Client: The target is a bacterial addiction module antidote protein of the HigA family.

Target sequence: MKKLTPIHPGNILLEEFLVPLSINMRQLALAIHVPSGRISQIINGKRDITVNTAYRLGKYFRTGPEFWLNLQQQYNLRINFEDWNQIKSTVPFCDHLAA

Starting nanobody, numbered sequentially along the chain: QVQLQESGGGLVQAGGSLRLSCAASGGNYSIYSAGWFRQAPGKEREFVAASLFFLDRTYYADSVRGRFTISRDNAKNTVYLEMNSLKPEDTAVYYCAATARDSDGNRTGPPEKFWGQGTQVTVSS

Here is the predicted structure of the unmutated complex.
Amino acid sequence: MKKLTPIHPGNILLEEFLVPLSINMRQLALAIHVPSGRISQIINGKRDITVNTAYRLGKYFRTGPEFWLNLQQQYNLRINFEDWNQIKSTVPFCDHLAA
Amino acid sequence: QVQLQESGGGLVQAGGSLRLSCAASGGNYSIYSAGWFRQAPGKEREFVAASLFFLDRTYYADSVRGRFTISRDNAKNTVYLEMNSLKPEDTAVYYCAATARDSDGNRTGPPEKFWGQGTQVTVSS
């Protein structure tokens, strides 16, 4: 089974969209009306893609906002898997549903 | 190393059509997008069209939308640009571009972009 490394959605933005389309960070920031520092932070994996940014990217690239939010959500789940292991050991199953 | 070879350029009257081809060869690379850019004399290179294989989507510059169609033939490692209703403003050197990764690895390095040498398209009135 192949091992998957978590990939920040900013890496997807850079490598699957900006590089192939020859769009630099300044051009993107101007096109979607956000500060260029925000784009830089997202691409470098230092900032999450928020709902507002997801709408802007989703419109611009015609992916819809869910594409970006799903990438962000999957990344967050993968990088926090150790938290899940801890939570599983301490949070019980709901007991309201006794047969 | 990916090598890209454009063909199909030439002289055509306004309103006419041309089909550009871009054949990819060489290297142990996995190409994941391909597209066309153009550069008129004295101007910066500009985006024309691209096919992003990951999403199976195509993108076009506003100036060519509805007139140009990008397509690909994976069996031949070839990307096409069908150019219809050509205008004198479309006169430029057209460059094929591809983005690829080393095919024997994961996403462990930056992607590489490869360019063809260009093919001249001249649209006369």
């Amino acid at each position: 089974m192949k091992k998957l490394t978590p990939i920040h959605p900013g890496n997807i933005l850079l490598e699957e969209f900006l590089v192939p389309l020859s769009i630099n960070m300044r051009q993107l920031a101007l096109a979607i009306h956000v500060p260029s520092g925000r784009i830089s932070q997202i691409i470098n994996g230092k900032r999450d893609i928020t709902v507002n940014t997801a709408y802007r990217l989703g419109k611009y690239f015609r992916t819809g906002p869910e594409f970006w939010l799903n990438l962000q959500q999957q990344y967050n789940l993968r990088i926090n898997f150790e938290d899940w292991n801890q939570i599983k050991s301490t949070v019980p199953f709901c007991d309201h549903l006794a047969a | 190393q990916v090598q890209l070879q454009e063909s199909g350029g030439g002289l055509v009257q306004a309103g006419g059509s041309l089909r550009l081809s871009c054949a990819a060869s060489g290297g142990n690379y996995s190409i994941y997008s391909a597209g066309w850019f153009r550069q008129a004399p004295g101007k910066e290179r500009e985006f024309v069209a691209a096919s992003l294989f990951f999403l199976d989507r195509t993108y076009y510059a506003d100036s060519v939308r509805g007139r140009f169609t990008i397509s690909r033939d994976n069996a031949k490692n070839t990307v096409y640009l069908e150019m219809n209703s050509l205008k004198p403003e479309d006169t430029a050197v057209y460059y094929c571009a591809a983005t690829a990764r080393d095919s024997d690895g994961n996403r462990t390095g930056p992607p590489e972009k490869f360019w063809g040498q260009g093919t001249q398209v001249t649209v006369s009135s």

Consultant: All structures and binding outcomes here are computed; none comes from a measurement.

Client: Is Y32D with K113T beneficial, detrimental or neutral?

Consultant: Strongly detrimental, the prediction says. The binder's Tyr32, in CDR1, hydrogen-bonds to the backbone of target Glu15 and rests against Glu16. Its Lys113, in CDR3, hydrogen-bonds to target Ser22 and the backbone of Val19 and Pro20. The variant has no reliable pose. Aspartate may repel the glutamates and threonine may be too short, but neither edit is isolated.

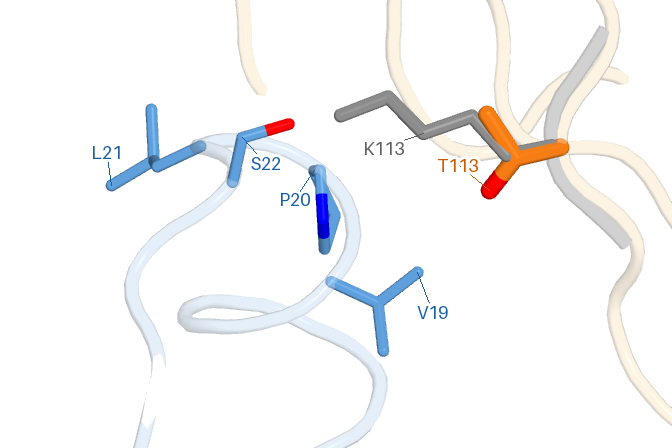
K113T laid onto the earlier pose, with the old side chain gray, the new one orange and target Val19, Pro20, Leu21 and Ser22 blue. Here and below, any dashes link polar atoms that lie close in one sampled model; the description keeps to bonds found in a majority of the models.

Client: K113G binds better than the working design. Agree or disagree?

Consultant: Disagree; predicted binding is far worse, with no convincing placement. Glycine has no side chain to make lysine's hydrogen bonds, which suggests they help anchor CDR3.

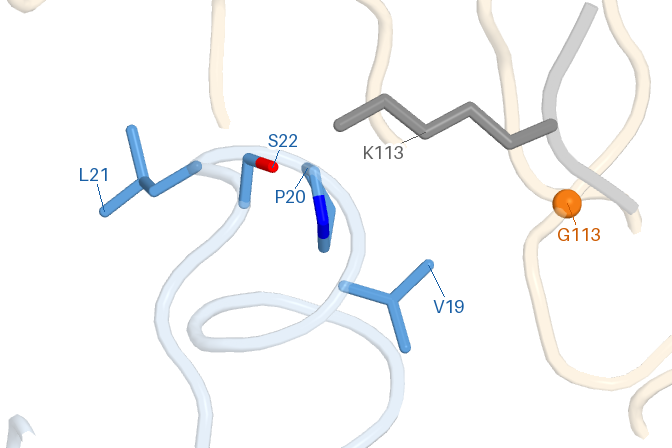
K113G beside target Val19, Pro20, Leu21 and Ser22.

Client: Is S33E with P110A likely to hurt?

Consultant: Yes, the modelled interaction suffers badly and the pose becomes uncertain. The binder's Ser33, in CDR1, sits against target Pro20, while its Pro110, in CDR3, has no lasting contact. Glutamate may crowd Pro20, or alanine may loosen the loop.

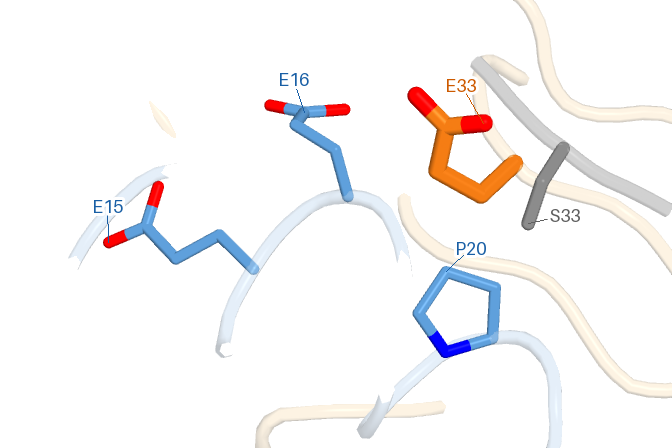
S33E near target Glu15, Glu16 and Pro20.

Client: How is binding affected by T99I with K113S?

Consultant: Very negatively, by prediction, with no dependable pose. The binder's Thr99, in CDR3, only grazes target Val19 and Pro20. Serine probably cannot reach Lys113's partners, though the bulkier Ile99 could contribute too.

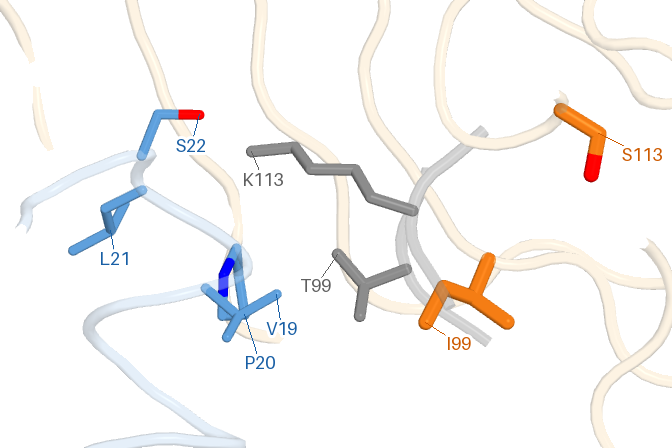
K113S and T99I laid onto the earlier pose, by target Val19, Pro20, Leu21 and Ser22.

Client: Does Y59I make the binder less sticky?

Consultant: Yes, it is predicted to be less sticky, and its placement is unclear. The binder's Tyr59, in CDR2, lies against target Leu21 and Phe61 and hydrogen-bonds to the Phe61 backbone. Isoleucine is hydrophobic but lacks the ring and hydroxyl that seem to suit this spot.

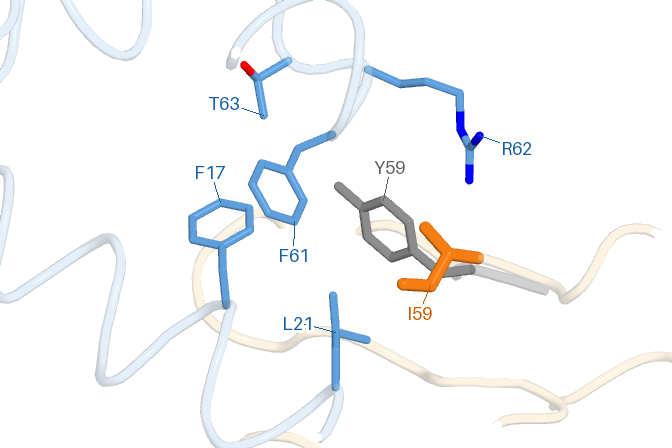
Y59I laid onto the earlier pose, near target Phe17, Leu21, Phe61 and Arg62.

Client: How does P111M compare with the working design in affinity?

Consultant: It outperforms it in the prediction and becomes the working design. Both proline and methionine at this CDR3 position touch target Glu15, and the binder's Arg107 actually loses its salt bridge to that residue. Flexible methionine may fit more snugly, but the contacts don't explain the gain.

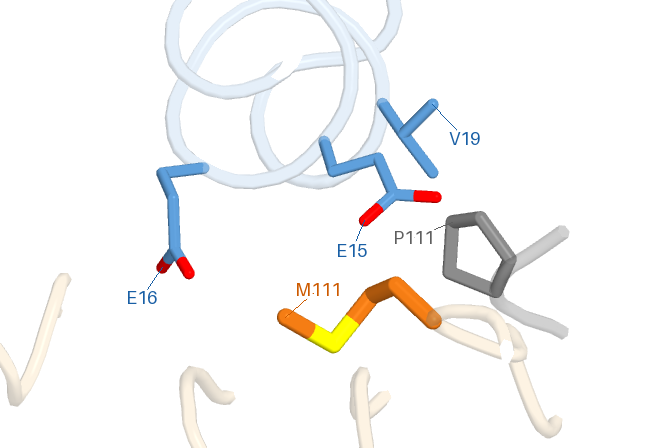
P111M beside target Glu15, Glu16 and Val19.

Client: Which label fits P110G with M111P: beneficial, detrimental or neutral?

Consultant: Detrimental, as modelled. The binder's Pro110 brushes target Glu15 and its Met111 rests on it; neither replacement keeps a steady contact. Elsewhere, binder Tyr32 gains contacts with Glu15 and Glu16, and binder Phe54 with Glu16, apparently without compensating. Undoing the methionine plausibly costs something, though glycine may also slacken the loop.

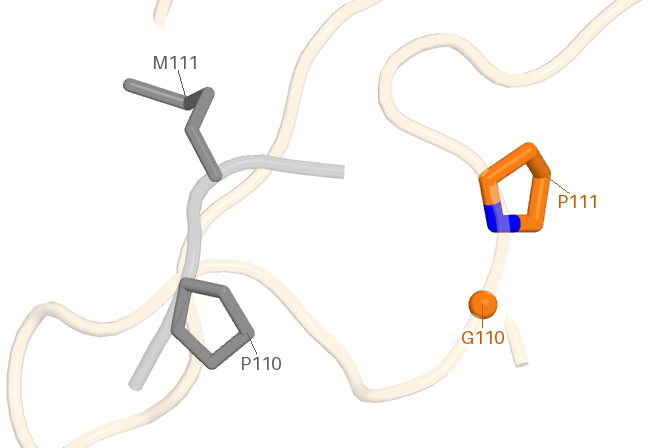
M111P and P110G, with the old binder laid onto the new pose and no target residue close enough to draw.

Client: K113A is a better binder. Agree or disagree?

Consultant: Disagree; it is expected to bind far worse and finds no clear pose. The binder's Lys113 lies along target Val19, hydrogen-bonding to its backbone and to Ser22. Alanine fares like glycine, so the long, amine-tipped side chain appears to be what matters.

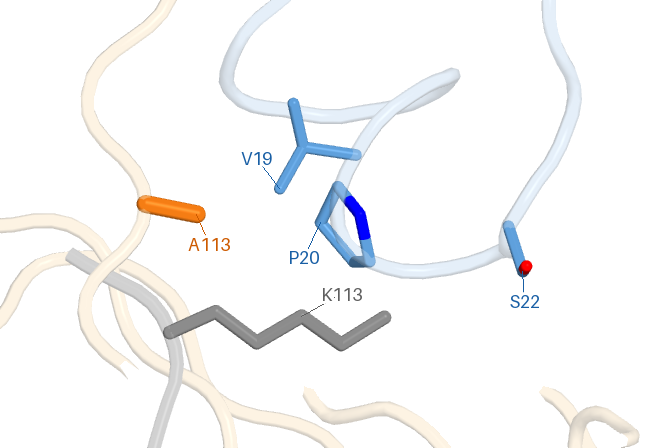
K113A beside target Val19, Pro20 and Ser22.

Client: Would R101V hurt the interaction?

Consultant: Yes, severely, according to the prediction. The binder's Arg101, in CDR3, forms a salt bridge with target Glu15. Valine is short and uncharged, so it cannot replace that pairing, and the variant has no trustworthy pose.

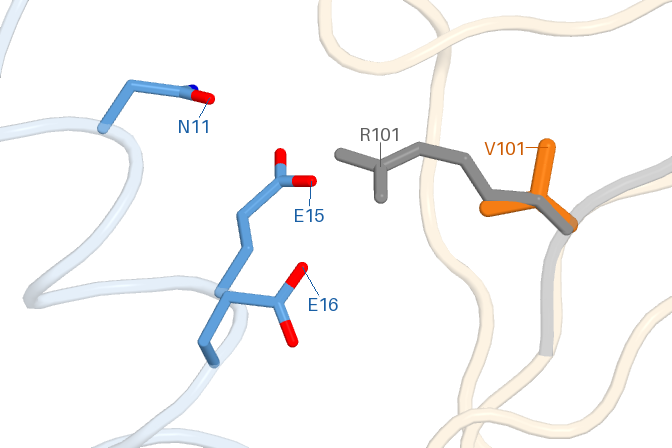
R101V near target Asn11, Glu15 and Glu16.

Client: What does R101I do to binding?

Consultant: Predicted binding drops sharply, again without a settled pose. Isoleucine adds a carbon over valine but still offers target Glu15 no positive charge, the likely problem.

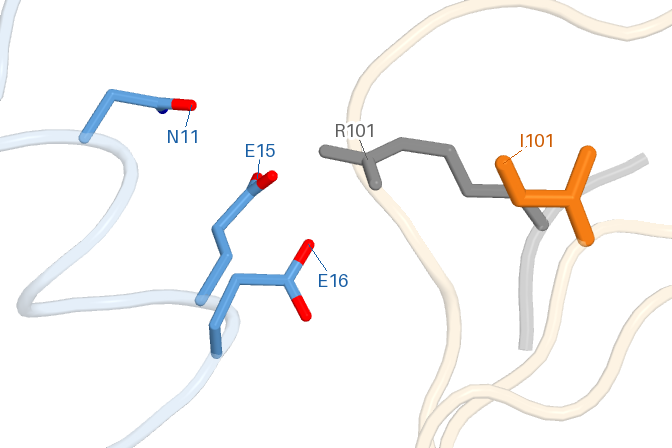
R101I laid onto the earlier pose, near target Asn11, Glu15 and Glu16.

Client: With S33R and L55F, is the binder less sticky?

Consultant: Yes, much less in the model, which cannot place it reliably. The binder's Ser33 touches target Pro20, and its Leu55, in CDR2, nestles against target Phe17 and Phe67. Both replacements are larger, and either could overfill its site.

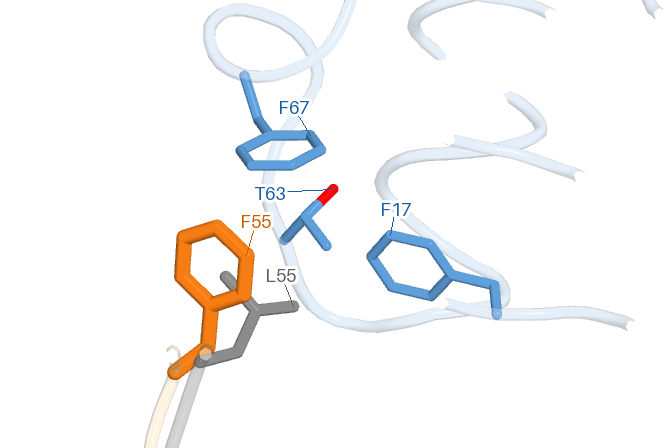
L55F laid onto the earlier pose, by target Phe17, Thr63 and Phe67.

Client: How does N106T compare in affinity?

Consultant: It closely matches the working design in predicted affinity, so Asn106 stays. That CDR3 residue only skims target Lys2, and threonine makes no consistent contact, so little seems to be at stake.

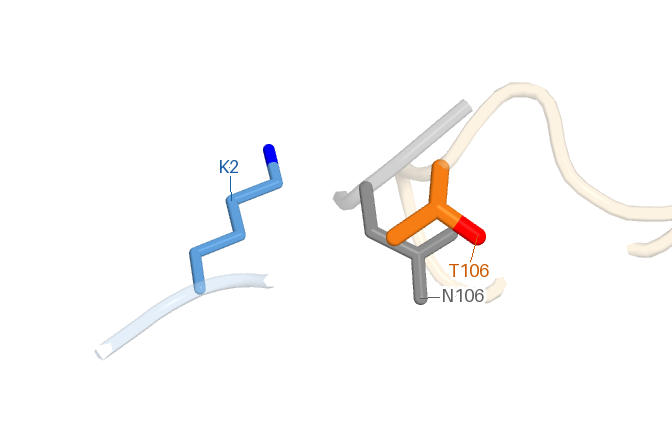
N106T near target Lys2.

Client: Is N106D with M111V beneficial, detrimental or neutral?

Consultant: The computed effect is detrimental. The binder's Asp106 makes no steady contact, even with target Lys2, while its Val111 still touches Glu15. Since threonine is tolerated at 106, shortening Met111 is a reasonable suspect, but the added negative charge could also matter.

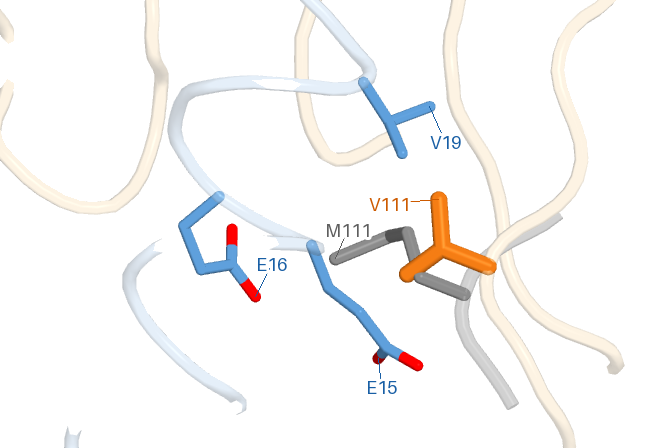
M111V beside target Glu15, Glu16 and Val19.

Client: R101L improves on the working design. Agree or disagree?

Consultant: Disagree; modelled binding is worse, though less drastically than with valine or isoleucine. The salt bridge to target Glu15 disappears and leucine finds no lasting partner, although binder Phe54 gains contact with target Glu16. All three hydrophobic replacements lose, which points to arginine's charge and reach.

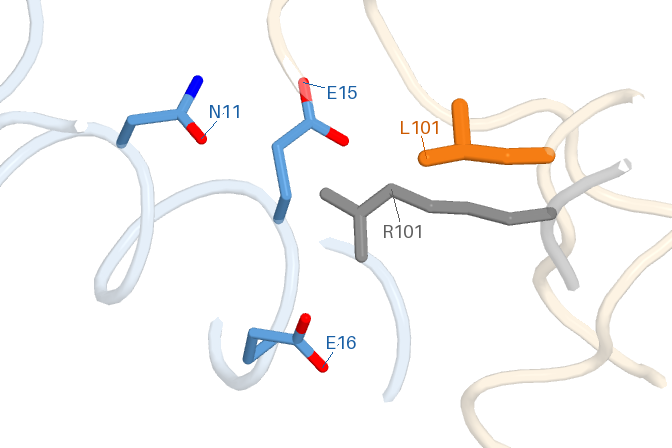
R101L near target Asn11, Glu15 and Glu16.

Client: Is L52I with L55V likely to hurt?

Consultant: No, it is predicted to help, and it becomes the working design. In CDR2, the binder's Leu52 contacts target Phe17 and Pro20, whereas Ile52 contacts Glu16, Phe17 and Leu21. Val55 keeps leucine's partners, Phe17 and Phe67, and binder Phe54 now reaches target Ile12. These compact, branched side chains may seat the loop better on the hydrophobic patch, though neither earns the credit alone.

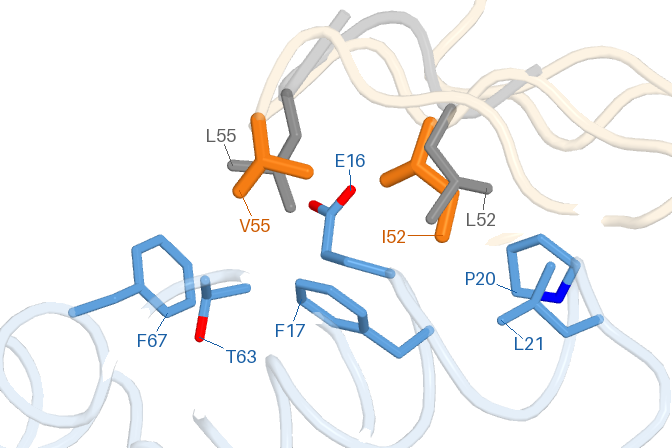
L52I and L55V against target Glu16, Phe17, Pro20, Leu21 and Phe67.

Client: How is binding affected by S33Y?

Consultant: Very negatively in the prediction, leaving no credible pose. The binder's small Ser33 fits against target Pro20, where a tyrosine ring probably lacks room. Crowding would also fit the earlier variants carrying glutamate or arginine here.

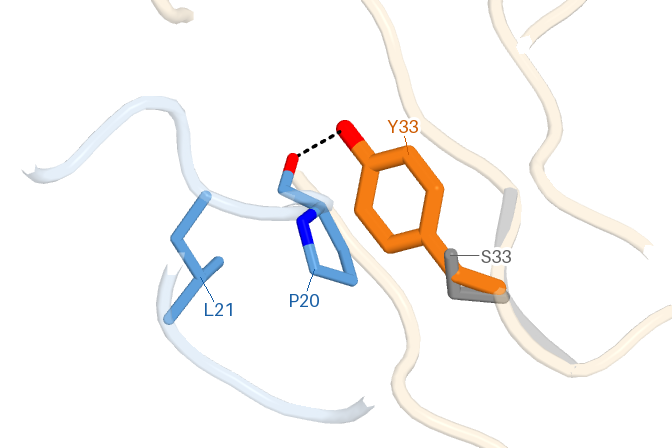
S33Y beside target Pro20 and Leu21.

Client: Does Y32R make the binder less sticky?

Consultant: No, it is predicted to be stickier, and the edit is kept. The binder's Tyr32 rests against target Glu16; arginine preserves that contact and adds a salt bridge, while binder Arg107 loses its own bridge to Glu16. Position 32 may simply be better placed to pair with that glutamate.

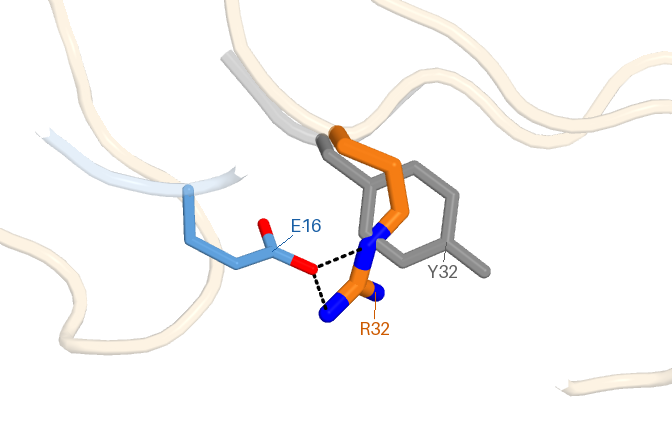
Y32R beside target Glu16.

Client: Which design is best overall?

Consultant: The one carrying Y32R, L52I, L55V and P111M. Its predicted binding is far better than the starting design's, and its modelled interface is confident.

Final sequence: QVQLQESGGGLVQAGGSLRLSCAASGGNYSIRSAGWFRQAPGKEREFVAASIFFVDRTYYADSVRGRFTISRDNAKNTVYLEMNSLKPEDTAVYYCAATARDSDGNRTGPMEKFWGQGTQVTVSS

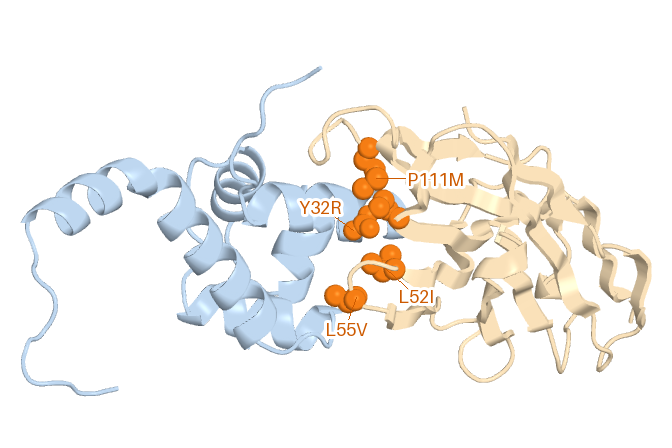
The whole final complex, with the target pale blue, the binder pale orange and the side chains that differ from the start as orange spheres.

Client: What does this target want from a binder?

Consultant: The predictions favor positive charge facing the target's acidic pair, with binder Arg101 at Glu15 and Arg32 at Glu16, and Met111 lying against Glu15. They favor keeping binder Lys113, whose long side chain reaches the backbone of target Val19.

The target's hydrophobic patch, including Ile12, Phe17, Pro20, Leu21, Phe61 and Phe67, suits the binder's CDR2: compact Ile52 and Val55, aromatic Phe54, and Tyr59 with its hydrogen bond to the Phe61 backbone. Binder Phe37, Phe47 and Arg57 add contacts at target Ser22, Leu21 and Arg62 respectively, though no variant tests them.

The predictions argue against shortening Lys113, making position 101 hydrophobic, trading Tyr59 for isoleucine, or putting bulk at position 33, where a small side chain seems to fit best against target Pro20.